# Side-chain changes in a minibinder against UPF0457 protein BCE33L2961

A tryptophan, the only one in the target sequence, sits on a strand at the binding site of UPF0457 protein BCE33L2961. The rest of the site combines largely hydrophobic strands, an arginine and several loops. The binder is a helical minibinder of 70 residues.

Target sequence: MLGIDVKKTNEELIISWQIAKVQIPLSEIIEVTEDETYAGVEEENVIRIGTAYATTDRILIRTVKQNYLLFTTNKVAILNKINA

Starting binder sequence: SKAEEEFYKFLRNRGYSDAIVDALYELAVEKSPEARRGFRSFVSSYEKLGMISADQADDIYDAYDEFLSQ

The two are predicted to dock like this:
């Protein structure tokens, strides 16, 4: 299944979806939370990755430069990778 | 509806990935204010991610506004 993939190196979180690839330095991550709204939180400076199907979960990654909102069916796996 | 069919055909005929077409169509046929704001936010995000060009985003916004006017 072609979902959002998350990898964590010693220095970066790497988020891939379709042809898109986002690299976030771990030192820039402020917090990782969950969002329950259908189309995601109405904050400015948020890049949405994925599709807003009702069956997806929403992960908000706040960073010093840019916020990201992931729409994923693999929430638990992604959170485990981020928290590892 | 006829407007929904024409909008789907618009999305399908421009070479976007199936994921983008399906995601944008799902948001377009949802009738909530949240989905309408969401549609624009997702198009903007896909542009910023390099998945569509700025010209393509403008085309989608224009087609979406026309769809909403039906």
């Amino acid at each position: 299944m072609l979902g959002i993939d998350v990898k964590k190196t010693n220095e970066e979180l790497i988020i891939s979806w379709q042809i898109a690839k986002v690299q976030i330095p771990l030192s820039e991550i402020i917090e990782v939370t969950e969002d329950e709204t259908y189309a995601g939180v109405e904050e400015e400076n948020v890049i949405r990755i994925g599709t807003a199907y009702a069956t997806t979960d929403r992960i908000l990654i706040r960073t010093v430069k840019q916020n990201y909102l992931l729409f994923t069916t693999n929430k638990v796996a992604i959170l485990n990778k981020i928290n590892a | 509806s006829k407007a929904e069919e024409e909008f789907y055909k618009f999305l399908r005929n421009r070479g976007y990935s199936d994921a983008i077409v399906d995601a944008l169509y799902e948001l377009a046929v949802e009738k909530s204010p949240e989905a309408r704001r969401g549609f624009r936010s997702f198009v903007s995000s896909y542009e910023k991610l390099g998945m569509i060009s700025a010209d393509q985003a403008d085309d989608i916004y224009d087609a979406y506004d026309e769809f909403l006017s039906q």

All structures and binding outcomes here are computed predictions, not measurements. Each design makes one change to the running best, which is initially the starting binder.

## Helices 2 and 3 against the target

Binding to the target after A19Y is predicted to be about unchanged. Binder A19, in helix 2, only grazes target W17, Q18 and T51, whereas the tyrosine rests against target L2, Q18 and T51. The fuller contact brings no evident benefit, and alanine stays.

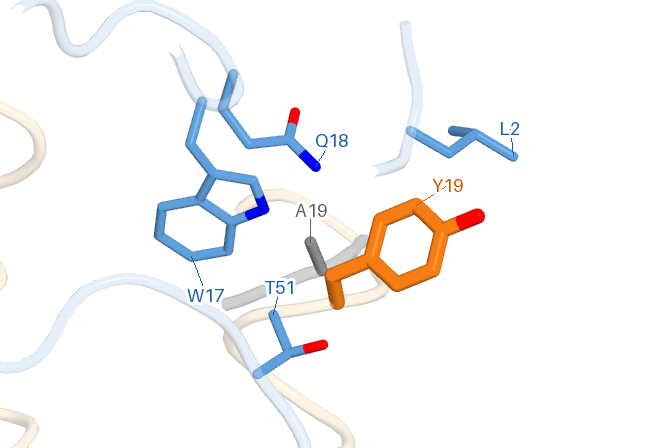
A19Y near target L2, W17, Q18 and T51, with the old side chain in gray, the new one in orange and target residues in blue. In every panel, a dashed line is a polar contact in that particular model; the description keeps to bonds found in a majority of the models.

Provided S41L is present, the binder's hold on the target is expected to tighten. Binder S41, in helix 3, touches only target R48, while leucine also reaches target E42. Both target residues are charged, but their side chains have hydrocarbon stems that a larger nonpolar group can plausibly cover. This design becomes the running best.

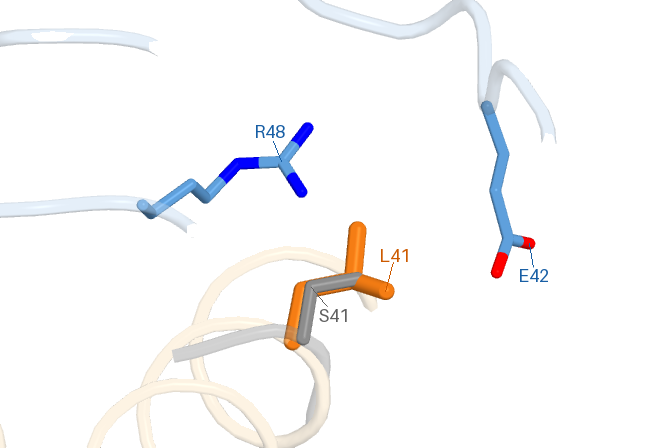
S41L beside target E42 and R48.

The Y25F variant is a weaker predicted binder than the running best. Neither ring at this helix 2 position keeps a steady contact with the target, though binder A19 loses its contact with target Q18. Removing the hydroxyl may affect how the helix sits, but the contacts do not establish a cause. Y25 stays.

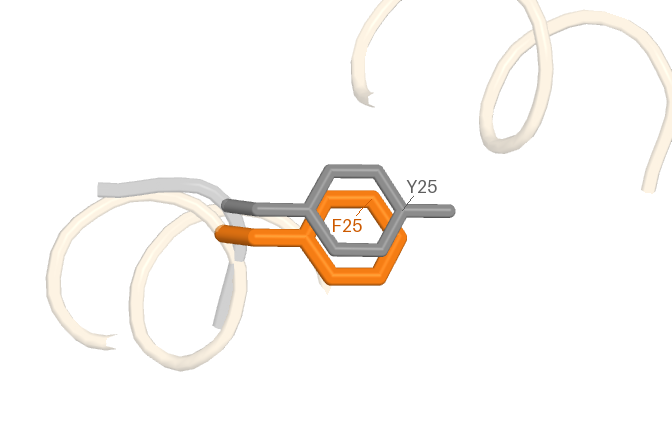
Y25F on the binder, with no target residue near enough to be drawn.

## Helix 3 and the surface around target R48

If the binder is given F42M, it is predicted to bind far worse. Binder F42, in helix 3, lies against target R48, T51, A52 and F71. Methionine keeps R48 and F71 but loses the loop residues T51 and A52. A flexible hydrophobic chain seems a poor substitute for a broad, flat ring that spans strand and loop.

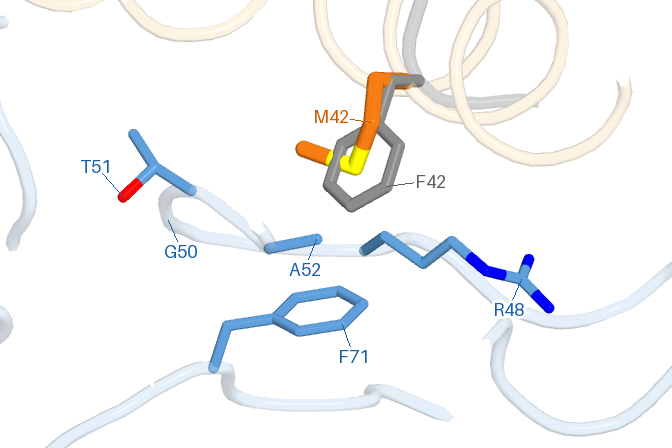
F42M among target R48, G50, T51, A52 and F71.

If F42G is applied, computed binding drops sharply. Glycine has no side chain, and of the ring's contacts only a faint touch on target R48 remains. The change probably leaves a cavity and may also destabilize the helix. F42 stays.

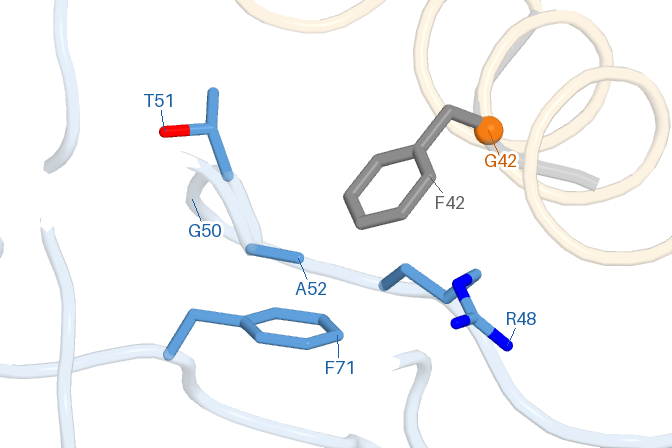
F42G with target R48, G50, T51, A52 and F71.

Predicted binding after L41F is improved. Phenylalanine meets the same target residues as leucine, E42 and R48, so no new partner accounts for the gain. A ring may cover their stems more fully or lie against the flat charged group of the arginine. Broader coverage would fit the rise from serine through leucine to phenylalanine. F41 is carried forward.

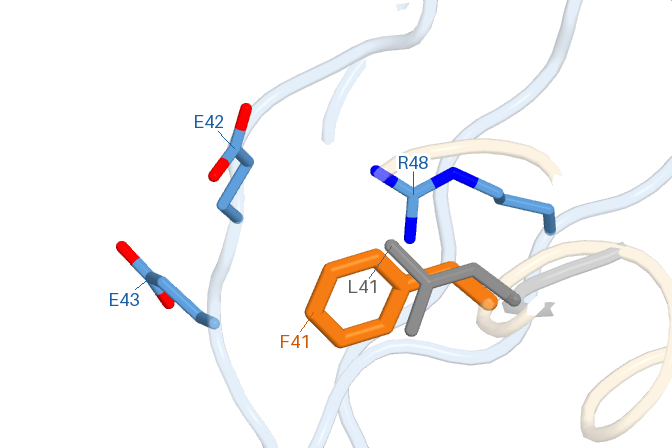
L41F beside target E42, E43 and R48.

## Loops on both sides of the interface

With M51G present, the binder's modelled hold loosens greatly. Binder M51, in the loop after helix 3, nestles against target W17, Q18 and A20. With glycine, the binder cannot be placed reliably on the target, so there are no new contacts to interpret. Lost hydrophobic cover and a floppier loop are both possible causes, and M51 is retained.

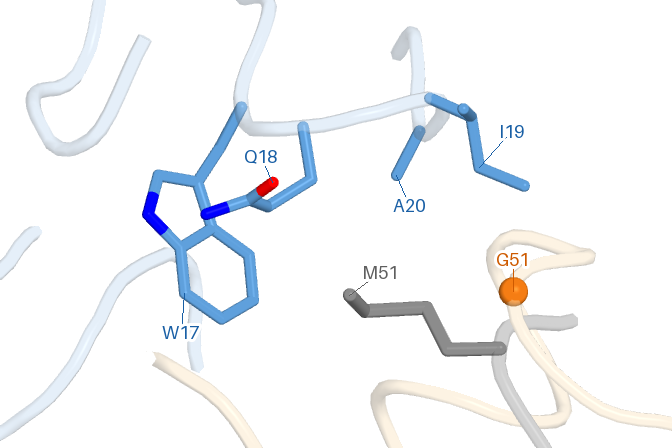
M51G near target W17, Q18, I19 and A20.

The F42Y variant is predicted to be a much weaker binder than the running best. Here binder F42 contacts target A39, R48, T51, A52 and F71. Tyrosine adds a hydrogen bond to the backbone of A39 and keeps the other contacts except T51. The bond apparently does not repay the cost of fitting a polar hydroxyl into this space, and the change is dropped.

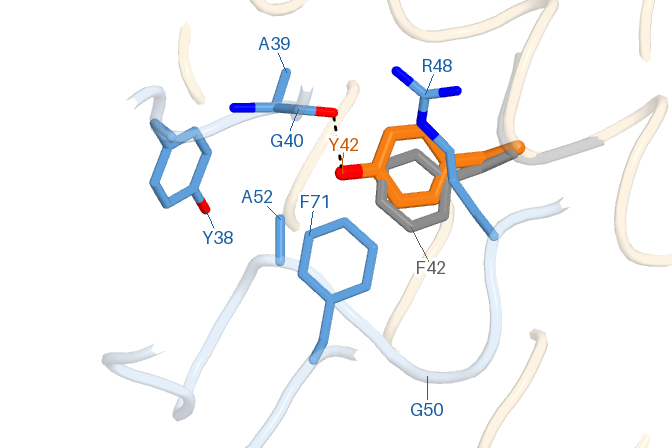
F42Y among target Y38, A39, R48, A52 and F71.

## Helix 2 beside target Q18 and Y53

Given A19Q, the binder is expected to bind worse. Binder A19 touches target Q18 in the running best. Glutamine hydrogen-bonds to Q18 and leans on target W17 and T51, and binder S17 also gains a hydrogen bond to Q18. These additions do not explain the decline, and bulk alone is an unlikely cause because tyrosine is tolerated here. A19 stays.

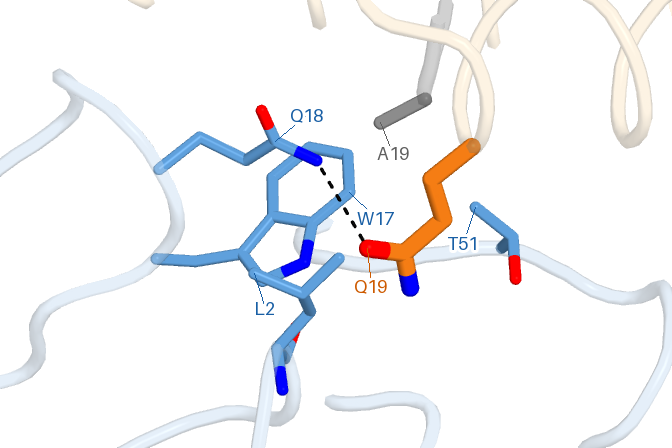
A19Q near target L2, W17, Q18 and T51.

If E26Y is applied, predicted binding stays about flat. At this helix 2 position, glutamate and tyrosine both lie against target Y53. Pairing aromatic rings seems to offer nothing beyond the existing contact, so the running best keeps E26.

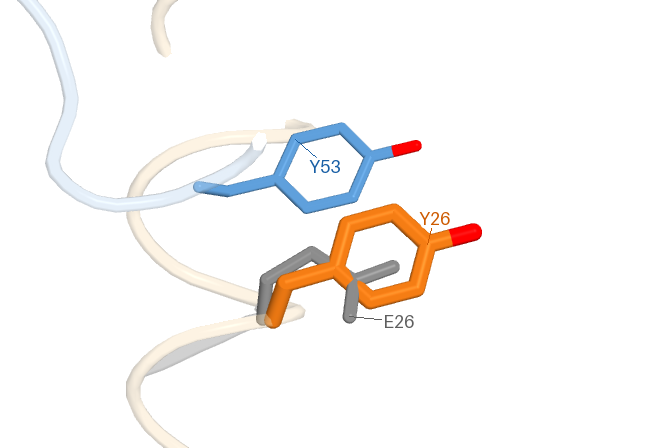
E26Y beside target Y53.

Computed binding after D22F is essentially unchanged. Binder D22, one helical turn from E26, also touches target Y53, while phenylalanine finds no lasting target contact. This suggests that the aspartate's contact contributes little. The change is not kept.

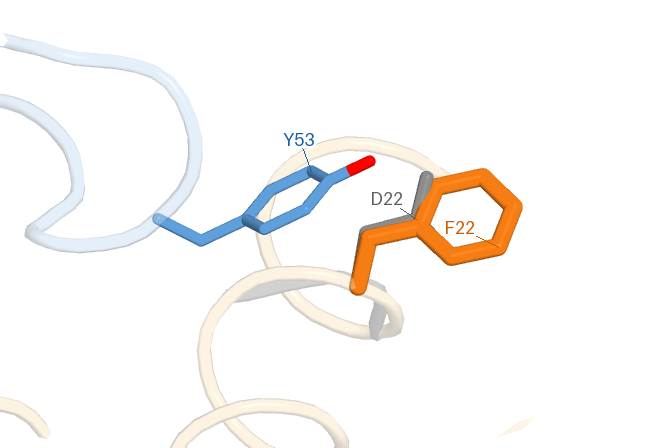
D22F with target Y53.

## Along the target backbone from I47 to Y53

Provided S45D is present, the binder's predicted hold loosens markedly. Binder S45, in helix 3, sits against target I47 and R48 and hydrogen-bonds to the R48 backbone. Aspartate retains these contacts and adds a salt bridge with R48, so the contacts alone do not explain the loss. One possibility is that stripping water from a carboxylate so close to the strand costs more than the salt bridge returns. S45 stays.

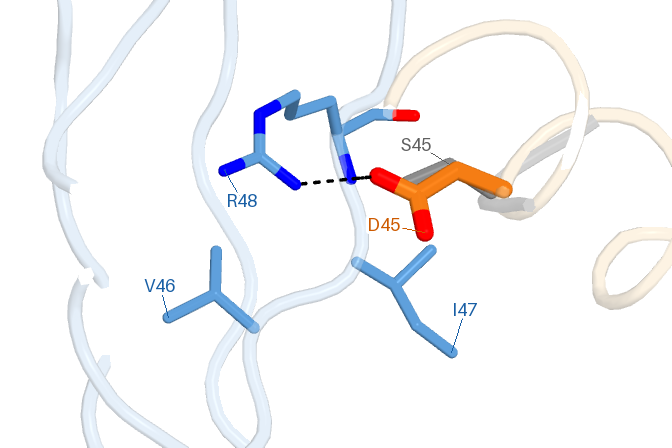
S45D beside target V46, I47 and R48.

The Y46V variant is modelled as a far weaker binder than the running best. Binder Y46, in helix 3, rests on target W17 and hydrogen-bonds to the backbone of target G50. Valine still touches W17 but loses the bond. Binder F42 also picks up W17 while losing target A39, R48 and A52, which suggests that the tyrosine helps position the neighbouring ring. Y46 is retained.

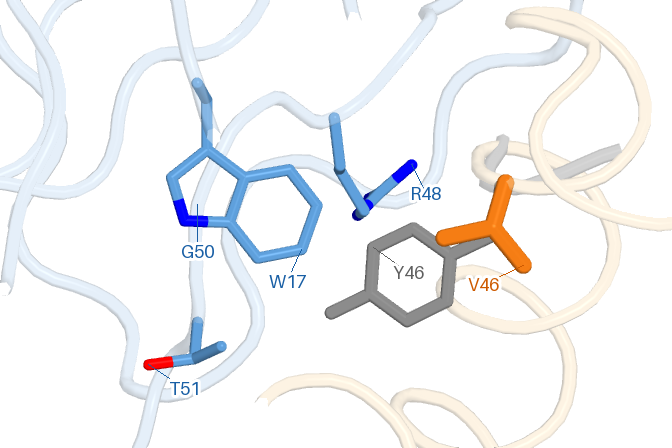
Y46V among target W17, R48, G50 and T51.

If the binder is given D22I, it is expected to bind much as before. Isoleucine preserves the aspartate's contact with target Y53. Acidic, aromatic and branched side chains all fare alike at binder position 22, so it appears permissive. The running best keeps D22.

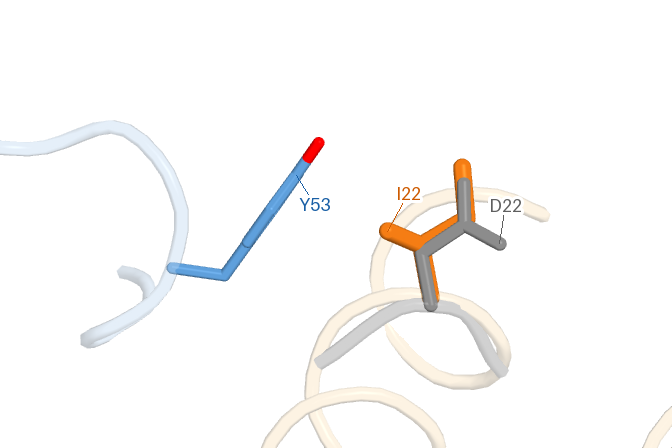
D22I beside target Y53.

If A23N is applied, predicted binding goes up. Binder A23, in helix 2, touches target T51. Asparagine keeps that contact and hydrogen-bonds to the backbone of target A52 and Y53. An amide can both donate and accept hydrogen bonds, which probably suits this stretch of loop.

Other shifts may contribute. Binder S17 gains a hydrogen bond to target Q18 and binder L27 meets target Y38, while binder A19 and E34 lose touch with Q18 and Y38, respectively. N23 joins F41 in the running best.

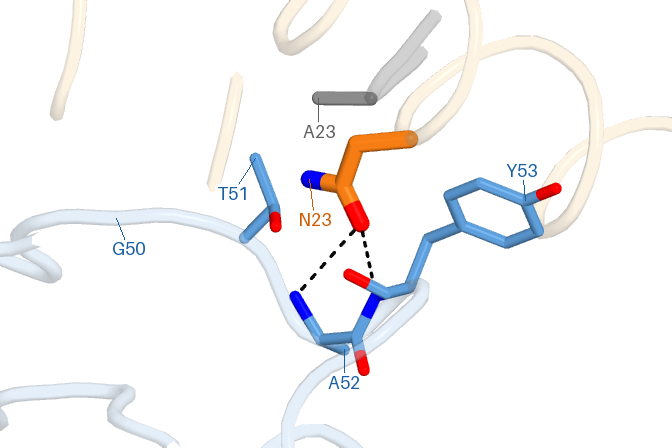
A23N beside target G50, T51, A52 and Y53.

Predicted binding after F42Y, now made with N23 in place, is reduced. Tyrosine keeps the phenylalanine's contacts with target R48, T51 and F71 and hydrogen-bonds to the backbone of target A39 and A52, but it no longer packs against A52. Binder N23 gains contact with target Y53, and binder L27 loses target Y38. In both backgrounds, the hydroxyl seems to cost more than its bonds provide, and F42 stays.

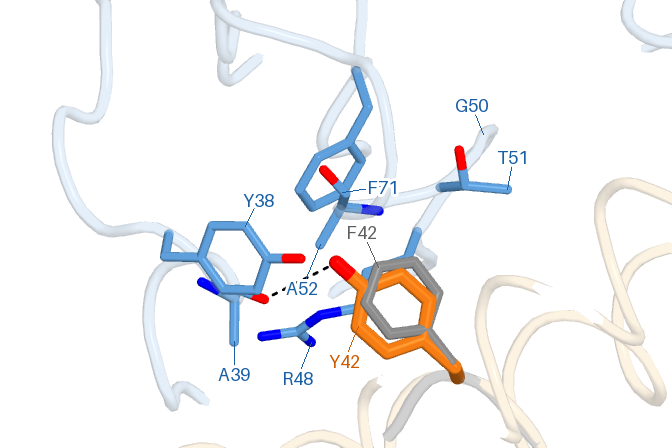
F42Y in the N23 background, among target Y38, A39, R48, T51, A52 and F71.

## The interface as a whole

The best design overall carries A23N and S41F, the latter by way of leucine. It is predicted to bind far better than the starting binder, and its interface is modelled with confidence.

Final binder sequence: SKAEEEFYKFLRNRGYSDAIVDNLYELAVEKSPEARRGFRFFVSSYEKLGMISADQADDIYDAYDEFLSQ

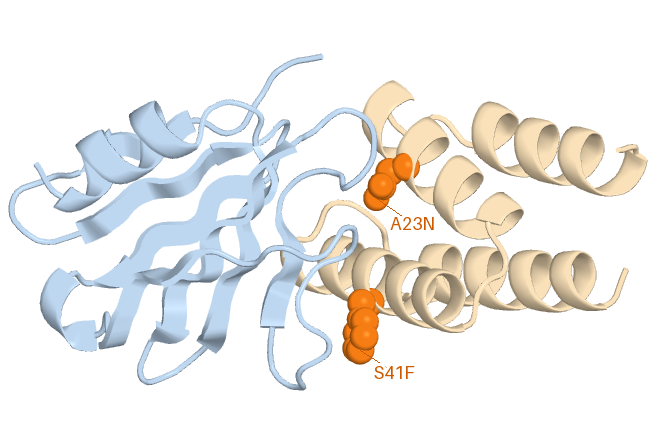
The final complex, with the target in pale blue, the binder in pale orange and the side chains that differ from the start as orange spheres.

The predictions favor an interface carried by binder helix 3 and the loop after it. Position 42 prefers phenylalanine against target R48, T51, A52 and F71, and position 45 a small, neutral serine at the target R48 backbone. Position 46 prefers a tyrosine that reaches both target W17 and the G50 backbone, and position 51 a methionine against the target segment from W17 to A20. Predicted binding rises further with a large nonpolar side chain at binder position 41, best of those tried being phenylalanine, and with an asparagine at 23 that bonds to the target's loop backbone.

The same predictions give no reward for extra bulk at binder positions 19, 22 or 26. They argue most strongly against shrinking the side chains at 42, 46 or 51, adding a hydroxyl at 42, or placing aspartate at 45. They also disfavor glutamine at 19 despite its added contacts, and removing the hydroxyl of binder Y25 even though it has no steady contact with the target.